# Editing an antibody against a prevent-host-death protein

The surface this antibody covers is a patch where strands meet helices on a prevent-host-death family protein from Nocardiopsaceae. Leucines and valines give it a hydrophobic character, while a glutamine, an aspartate, a threonine and a lysine add polar groups.

Target sequence: MAVIRAEHVEELLRGAVPEPVLVVRRGAAEVVPKARLGDPEYRGALQVVSRQDLVDGEAAEDAAALARNLDATLSKLGG

Starting antibody variable domains: VH: QVQLVQSGAEVKKPGASVKVSCKAFGYTFNAYVLHWVRQAPGQGLEWVGWIILSNGKTNYAQKFQGRVTMTRDTSISTAYMELSRLRSDDTAVYYCARQPINRVDLDIWGQGTMVTVSS VL: DIQMTQSPSSVSASVGDRVTIACRASESIDNDLNWYQQRPGKAPQLLIYAASNLASGVPSRFSGSGSGTDFTLTINSLQPEDFATYYCQQFENGTVTFGGGTKLEIK

Every structure here is a model, and each effect on binding comes from a computed assessment of the interface rather than an experiment. Antibody residues carry H: for the heavy chain or L: for the light chain and are numbered sequentially along each. Target residues have no prefix.

At the start, H:V33, H:W50, H:I52 and L:F91 gather around L77. H:I101 rests on V48 and V49, H:S54 hydrogen-bonds to the backbone of Q47, and H:T28 bonds to D53. L:D32 and L:E92 form salt bridges with K76. Each mutant is compared with the parent, meaning the best design so far.

## H:I101F

Problem: What happens when H:I101F puts an aromatic ring in CDR-H3, the heavy chain's third binding loop?

Solution: Predicted affinity is far higher. Where isoleucine touches V48 and V49, phenylalanine reaches L46, V48, T73, L74 and L77, and its backbone hydrogen-bonds to T73. The larger ring probably fills the hydrophobic space between strand and helix better. H:S54 also gains contact with L46, while H:T28 loses its bond to D53. This mutant becomes the parent.

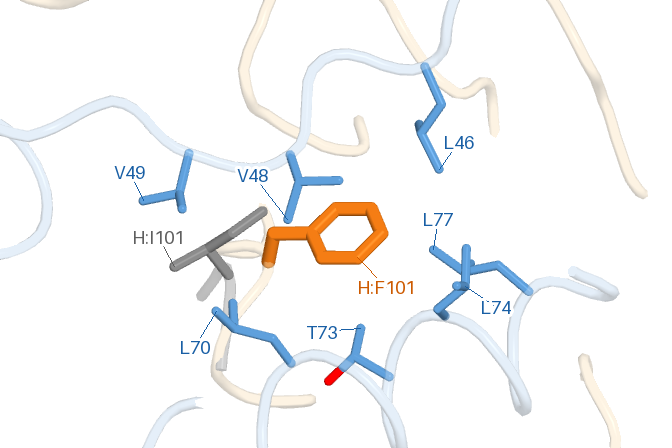
H:I101F, with the old side chain in gray, the new one in orange and target residues, including L46, V48, T73 and L77, in blue. Dashes in these pictures mark polar contacts in a single prediction; the text goes by what most predictions agree on, which may be fewer bonds.

## L:F91Y

Problem: L:F91Y adds a hydroxyl to a ring in CDR-L3. How does the interface respond?

Solution: The modelled interface deteriorates. Phenylalanine sits against L77, but tyrosine only grazes K76 and L77, and H:K57 loses a hydrogen bond to the G78 backbone. The polar hydroxyl may be hard to accommodate beside the leucine.

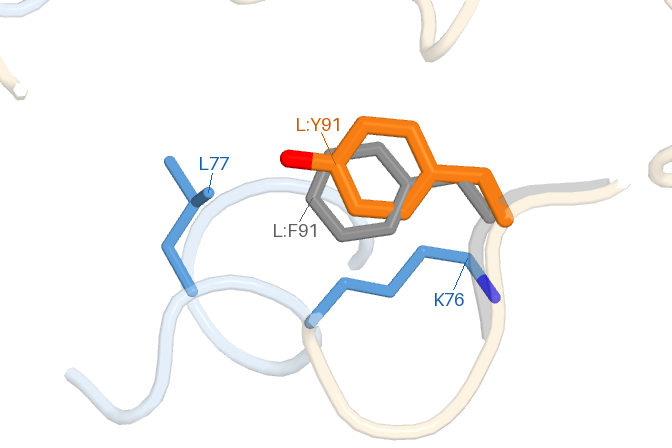
L:F91Y beside target residues K76 and L77.

## H:Y32L and H:F101I

Problem: What comes of pairing H:Y32L in CDR-H1 with H:F101I, making both aromatic side chains aliphatic?

Solution: The mutant ranks worse. H:L32 settles against V48, whereas tyrosine only brushes D53, but H:I101 makes just glancing contacts in place of the ring's broad packing. The antibody shifts, and H:K57 loses its bonds to the target backbone. Losing the ring is the likely cost, though H:Y32L is not tested alone.

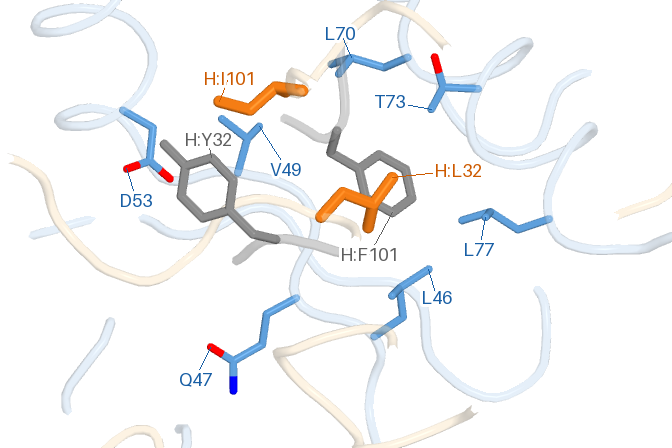
H:Y32L and H:F101I with target residues including L46, V49, D53 and L77.

## H:V33D and H:S54V

Problem: H:V33D adds a charge to CDR-H1, and H:S54V removes a hydroxyl from CDR-H2. What is their joint effect?

Solution: The pair is predicted to be severely damaging. In the parent, H:V33 touches L77, and H:S54 lies against L46 and Q47 while bonding to the Q47 backbone. The mutant cannot be placed reliably on the target, so its contacts are unknown. A charge beside leucine, a lost hydrogen bond or both could be responsible.

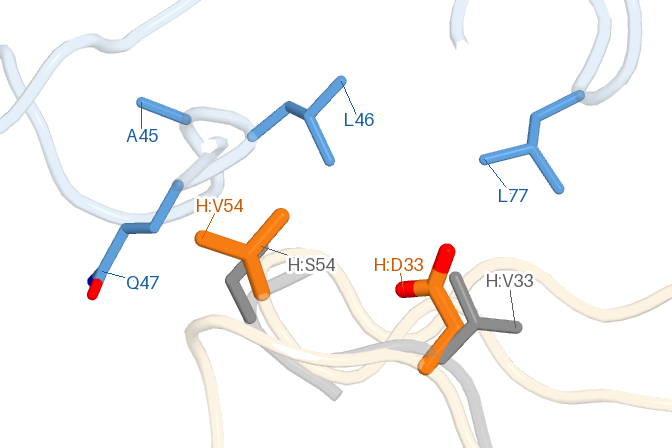
H:V33D and H:S54V overlaid on the parent's pose, near A45, L46, Q47 and L77.

## H:N30H

Problem: Does it matter if H:N30H replaces an amide with an imidazole ring in CDR-H1?

Solution: Predicted affinity is about the same, and the parent stays. Either residue only skims Q47, which may explain the indifference. The H:S54 contact with L46 and the H:K57 bond to G78 disappear without evident cost.

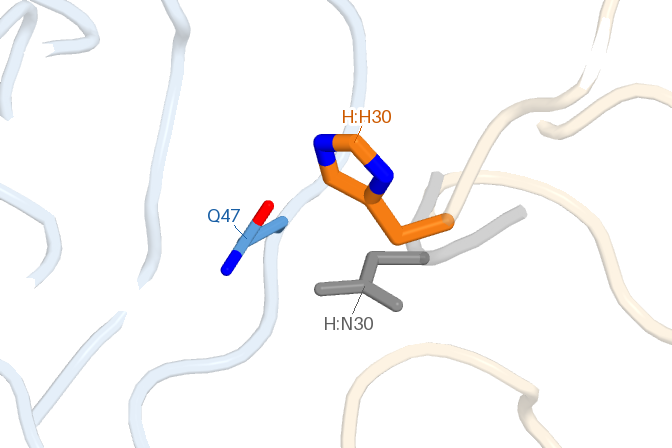
H:N30H next to target residue Q47.

## H:Q99T

Problem: How does a shorter, branched side chain fare near the base of CDR-H3, with H:Q99T?

Solution: The edit is expected to reduce affinity. Glutamine lightly touches T73, while threonine has no lasting target contact. H:T28 regains its bond to D53 and H:K57 loses its bond to G78, but these small changes do not clearly explain the decline.

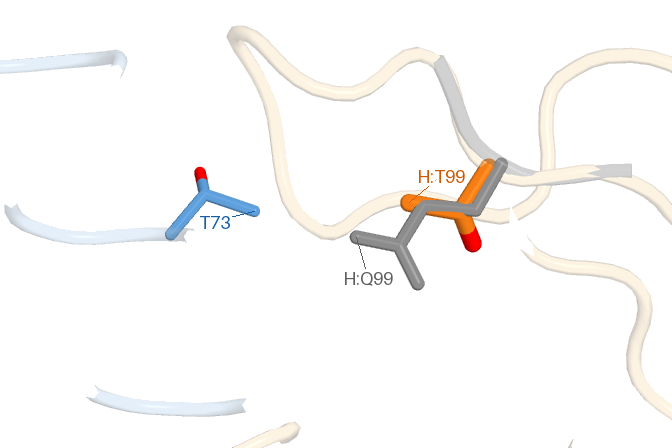
H:Q99T near target residue T73.

## H:F101Q

Problem: What if H:F101Q exchanges the CDR-H3 ring for a flexible amide?

Solution: Predicted affinity is lower. Glutamine leans on V49 and hydrogen-bonds to D53, while H:N102 gains contact with N69 and the backbones of H:N102 and H:R103 bond to T73. These additions apparently cannot replace the ring's packing against L46, V48, L74 and L77.

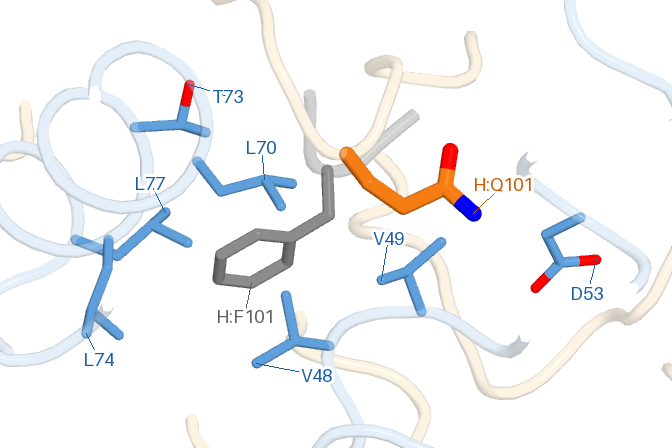
H:F101Q among target residues including V48, V49, D53 and T73.

## H:I52L

Problem: H:I52L moves a side-chain branch in CDR-H2. Does the target notice?

Solution: The swap is predicted to be tolerated, with no clear gain, and is not carried forward. Leucine meets L46 and L77 just as isoleucine does, suggesting that either hydrophobic shape fits.

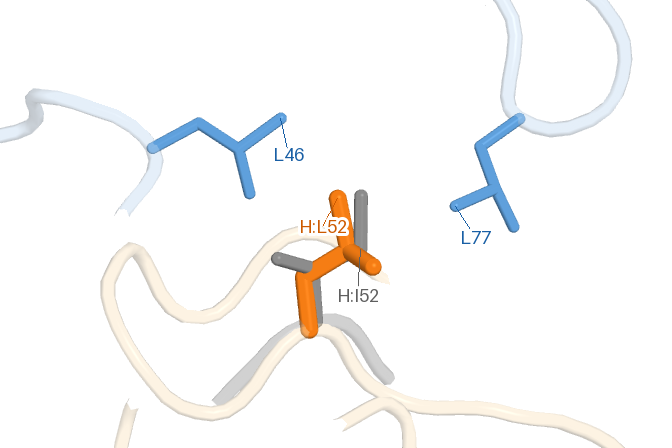
H:I52L beside target residues L46 and L77.

## H:L34M

Problem: What does H:L34M, a change to an unbranched side chain in CDR-H1, do?

Solution: The mutant ranks about level with the parent, which is retained. Neither residue makes steady contact with the target. Elsewhere, the H:T28 bond to D53 returns and the H:K57 bond to G78 goes.

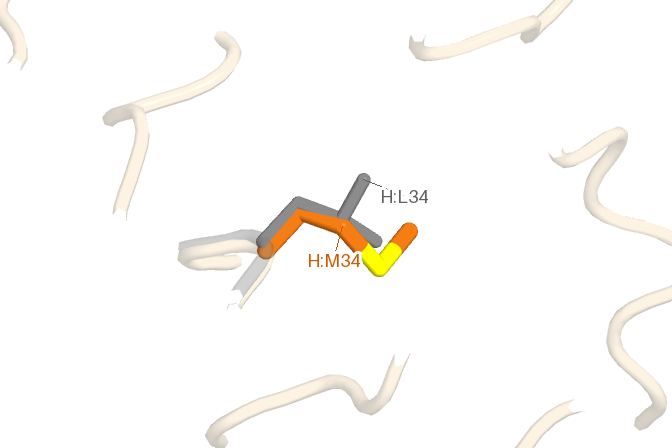
H:L34M, with no target residue near enough to be drawn.

## H:S54W

Problem: What follows when H:S54W replaces a small CDR-H2 residue with a large aromatic one?

Solution: The modelled interface deteriorates sharply. Serine fits against L46 and Q47 and bonds to the strand's backbone, whereas the tryptophan mutant has no dependable bound arrangement. The indole probably lacks room, and it cannot simply reproduce the hydroxyl's hydrogen bond.

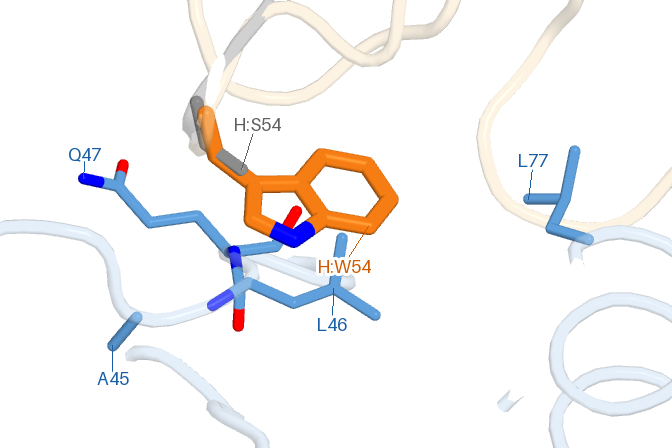
H:S54W overlaid on the parent's pose, with A45, L46, Q47 and L77.

## H:F101N

Problem: How does a short amide perform in CDR-H3, with H:F101N?

Solution: This mutant ranks worse. Asparagine bonds to the V48 backbone and touches V48 and V49, and the H:R103 backbone picks up a bond to T73. However, the ring's packing on the helix is gone. As with glutamine, new hydrogen bonds seem a poor trade for hydrophobic coverage.

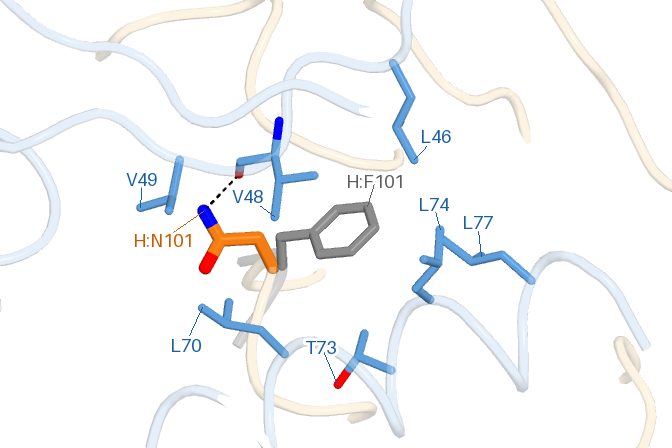
H:F101N with target residues including L46, V48, V49, T73 and L77.

## H:A31H

Problem: H:A31H gives CDR-H1 a polar ring in place of a methyl group. What is the result?

Solution: The edit is expected to enhance affinity greatly. Alanine scarcely reaches Q47, V48 and D53. Histidine presses against V21, Q47 and D53 and hydrogen-bonds to Q47 and D53. Its reach and its ability to donate and accept hydrogen bonds plausibly suit this polar spot. H:N102 also gains contact with L66, while H:F101 loses L74. The new parent carries H:A31H and H:I101F.

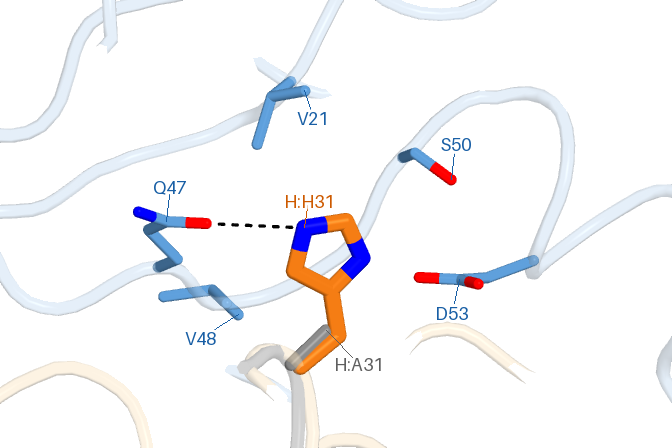
H:A31H among target residues V21, Q47, V48, S50 and D53.

## L:A55S and L:S56N

Problem: What do the polar edits L:A55S and L:S56N do in CDR-L2?

Solution: Predicted affinity hardly moves, and neither edit is kept. Both original residues lack steady target contacts, as does L:S55. L:N56 forms a hydrogen bond to E58, which may do little more than replace bonds to water.

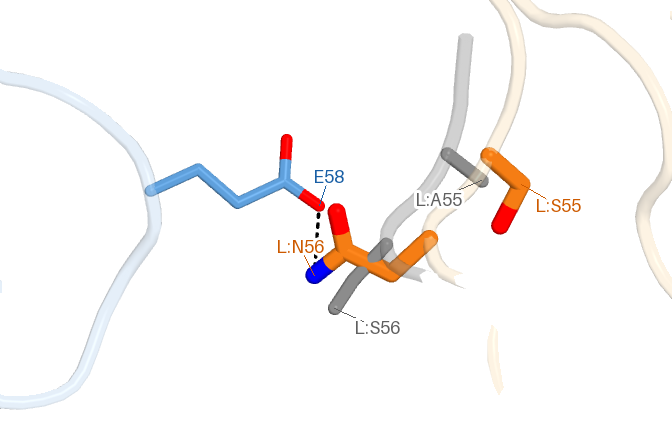
L:A55S and L:S56N with target residue E58.

## L:F91L and L:N93Y

Problem: L:F91L removes a ring from CDR-L3, and L:N93Y adds one nearby. How does the combination fare?

Solution: The modelled interface improves. Leucine keeps phenylalanine's contact with L77 and adds K76, while L:Y93, like the asparagine before it, only brushes K76. L:E92 now nestles against that lysine, H:N30 bonds to Q47, and the H:R103 backbone bonds to T73. In exchange, H:I52 leaves L77 and H:K57 loses its bonds to L77 and G78.

A closer fit around K76 is a plausible reason, but neither edit is isolated, so the credit belongs to the pair. Both join the parent.

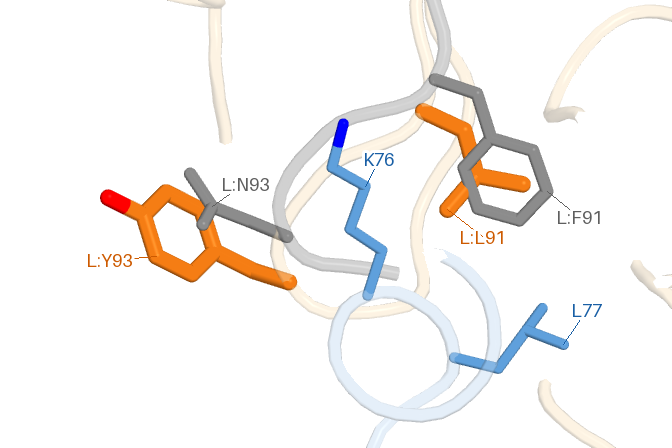
L:F91L and L:N93Y beside target residues K76 and L77.

## L:E92D

Problem: What happens when L:E92D shortens an acidic side chain in CDR-L3?

Solution: The ranking is essentially unchanged, so glutamate stays. Aspartate still lies against K76 but loses the salt bridge. A new backbone-to-backbone hydrogen bond between L:Y93 and K76 may compensate.

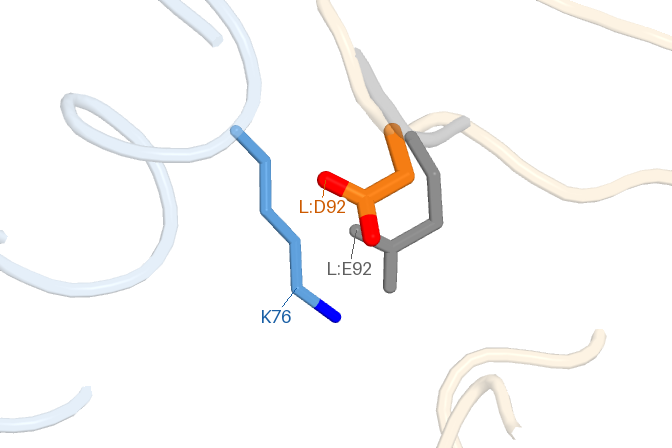
L:E92D next to target residue K76.

## H:K57R

Problem: Does the form of a positive charge in CDR-H2 matter, as changed by H:K57R?

Solution: The edit is predicted to be neutral and is not retained. Lysine in this parent only grazes G78, whereas arginine bonds to the L77 backbone. Meanwhile, H:R103 loses its backbone bond to T73, possibly offsetting that gain.

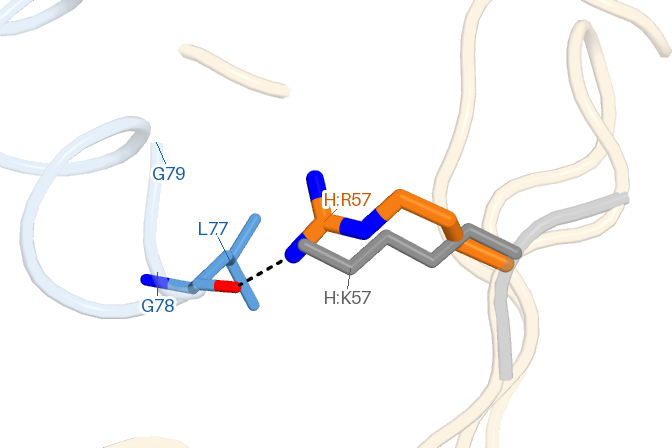
H:K57R near target residues L77, G78 and G79.

## H:P100L

Problem: What is the effect of H:P100L, which trades proline for leucine in CDR-H3?

Solution: It is predicted to be damaging, and the parent stands. Both residues make only faint contact with T73, although the mutant loses the H:N30 bond to Q47. Direct contacts explain little here. Proline may help shape the loop that presents H:F101.

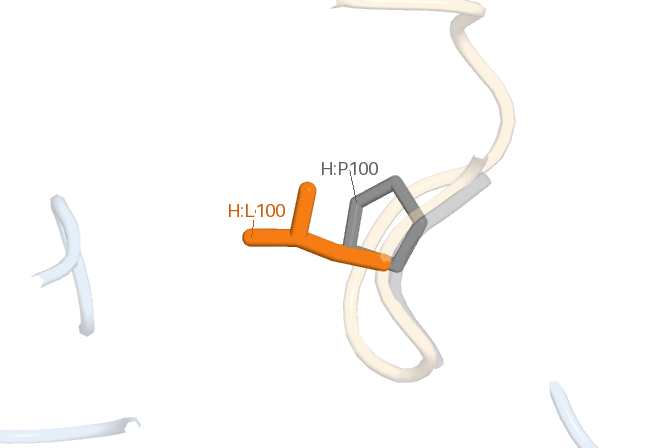
H:P100L, with no target residue close enough to appear.

## The resulting design

The best design carries H:A31H, H:I101F, L:F91L and L:N93Y. It ranks far better than the start, and its interface is modelled with confidence.

Final sequences: VH: QVQLVQSGAEVKKPGASVKVSCKAFGYTFNHYVLHWVRQAPGQGLEWVGWIILSNGKTNYAQKFQGRVTMTRDTSISTAYMELSRLRSDDTAVYYCARQPFNRVDLDIWGQGTMVTVSS VL: DIQMTQSPSSVSASVGDRVTIACRASESIDNDLNWYQQRPGKAPQLLIYAASNLASGVPSRFSGSGSGTDFTLTINSLQPEDFATYYCQQLEYGTVTFGGGTKLEIK

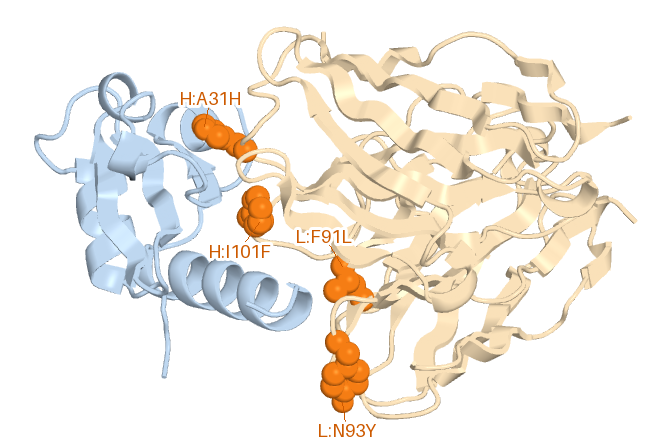
The whole final complex, with the target in pale blue, the antibody in pale orange and the side chains that differ from the start as orange spheres.

## What this target wants from a binder

The predictions favor a large hydrophobic ring between strand and helix. H:F101 covers L46, V48 and L77 and outranks isoleucine, glutamine and asparagine. Around it, H:W50 meets L77 and H:N102 rests on L66 and L70.

For the polar parts of the site, they favor histidine at H:31, bonding to Q47 and D53, and a small serine at H:54, bonding to the Q47 backbone. On the light chain, leucine at L:91 paired with tyrosine at L:93 is preferred. The acids L:D32 and L:E92 engage K76, though aspartate is tolerated at L:92.

The models argue against polar amides at H:101, tryptophan at H:54, tyrosine at L:91 and the combination of H:V33D with H:S54V. They also disfavor H:Q99T and H:P100L, even though those positions hardly touch the target. An extra hydrogen bond, such as the one to E58, is no guarantee of higher predicted affinity.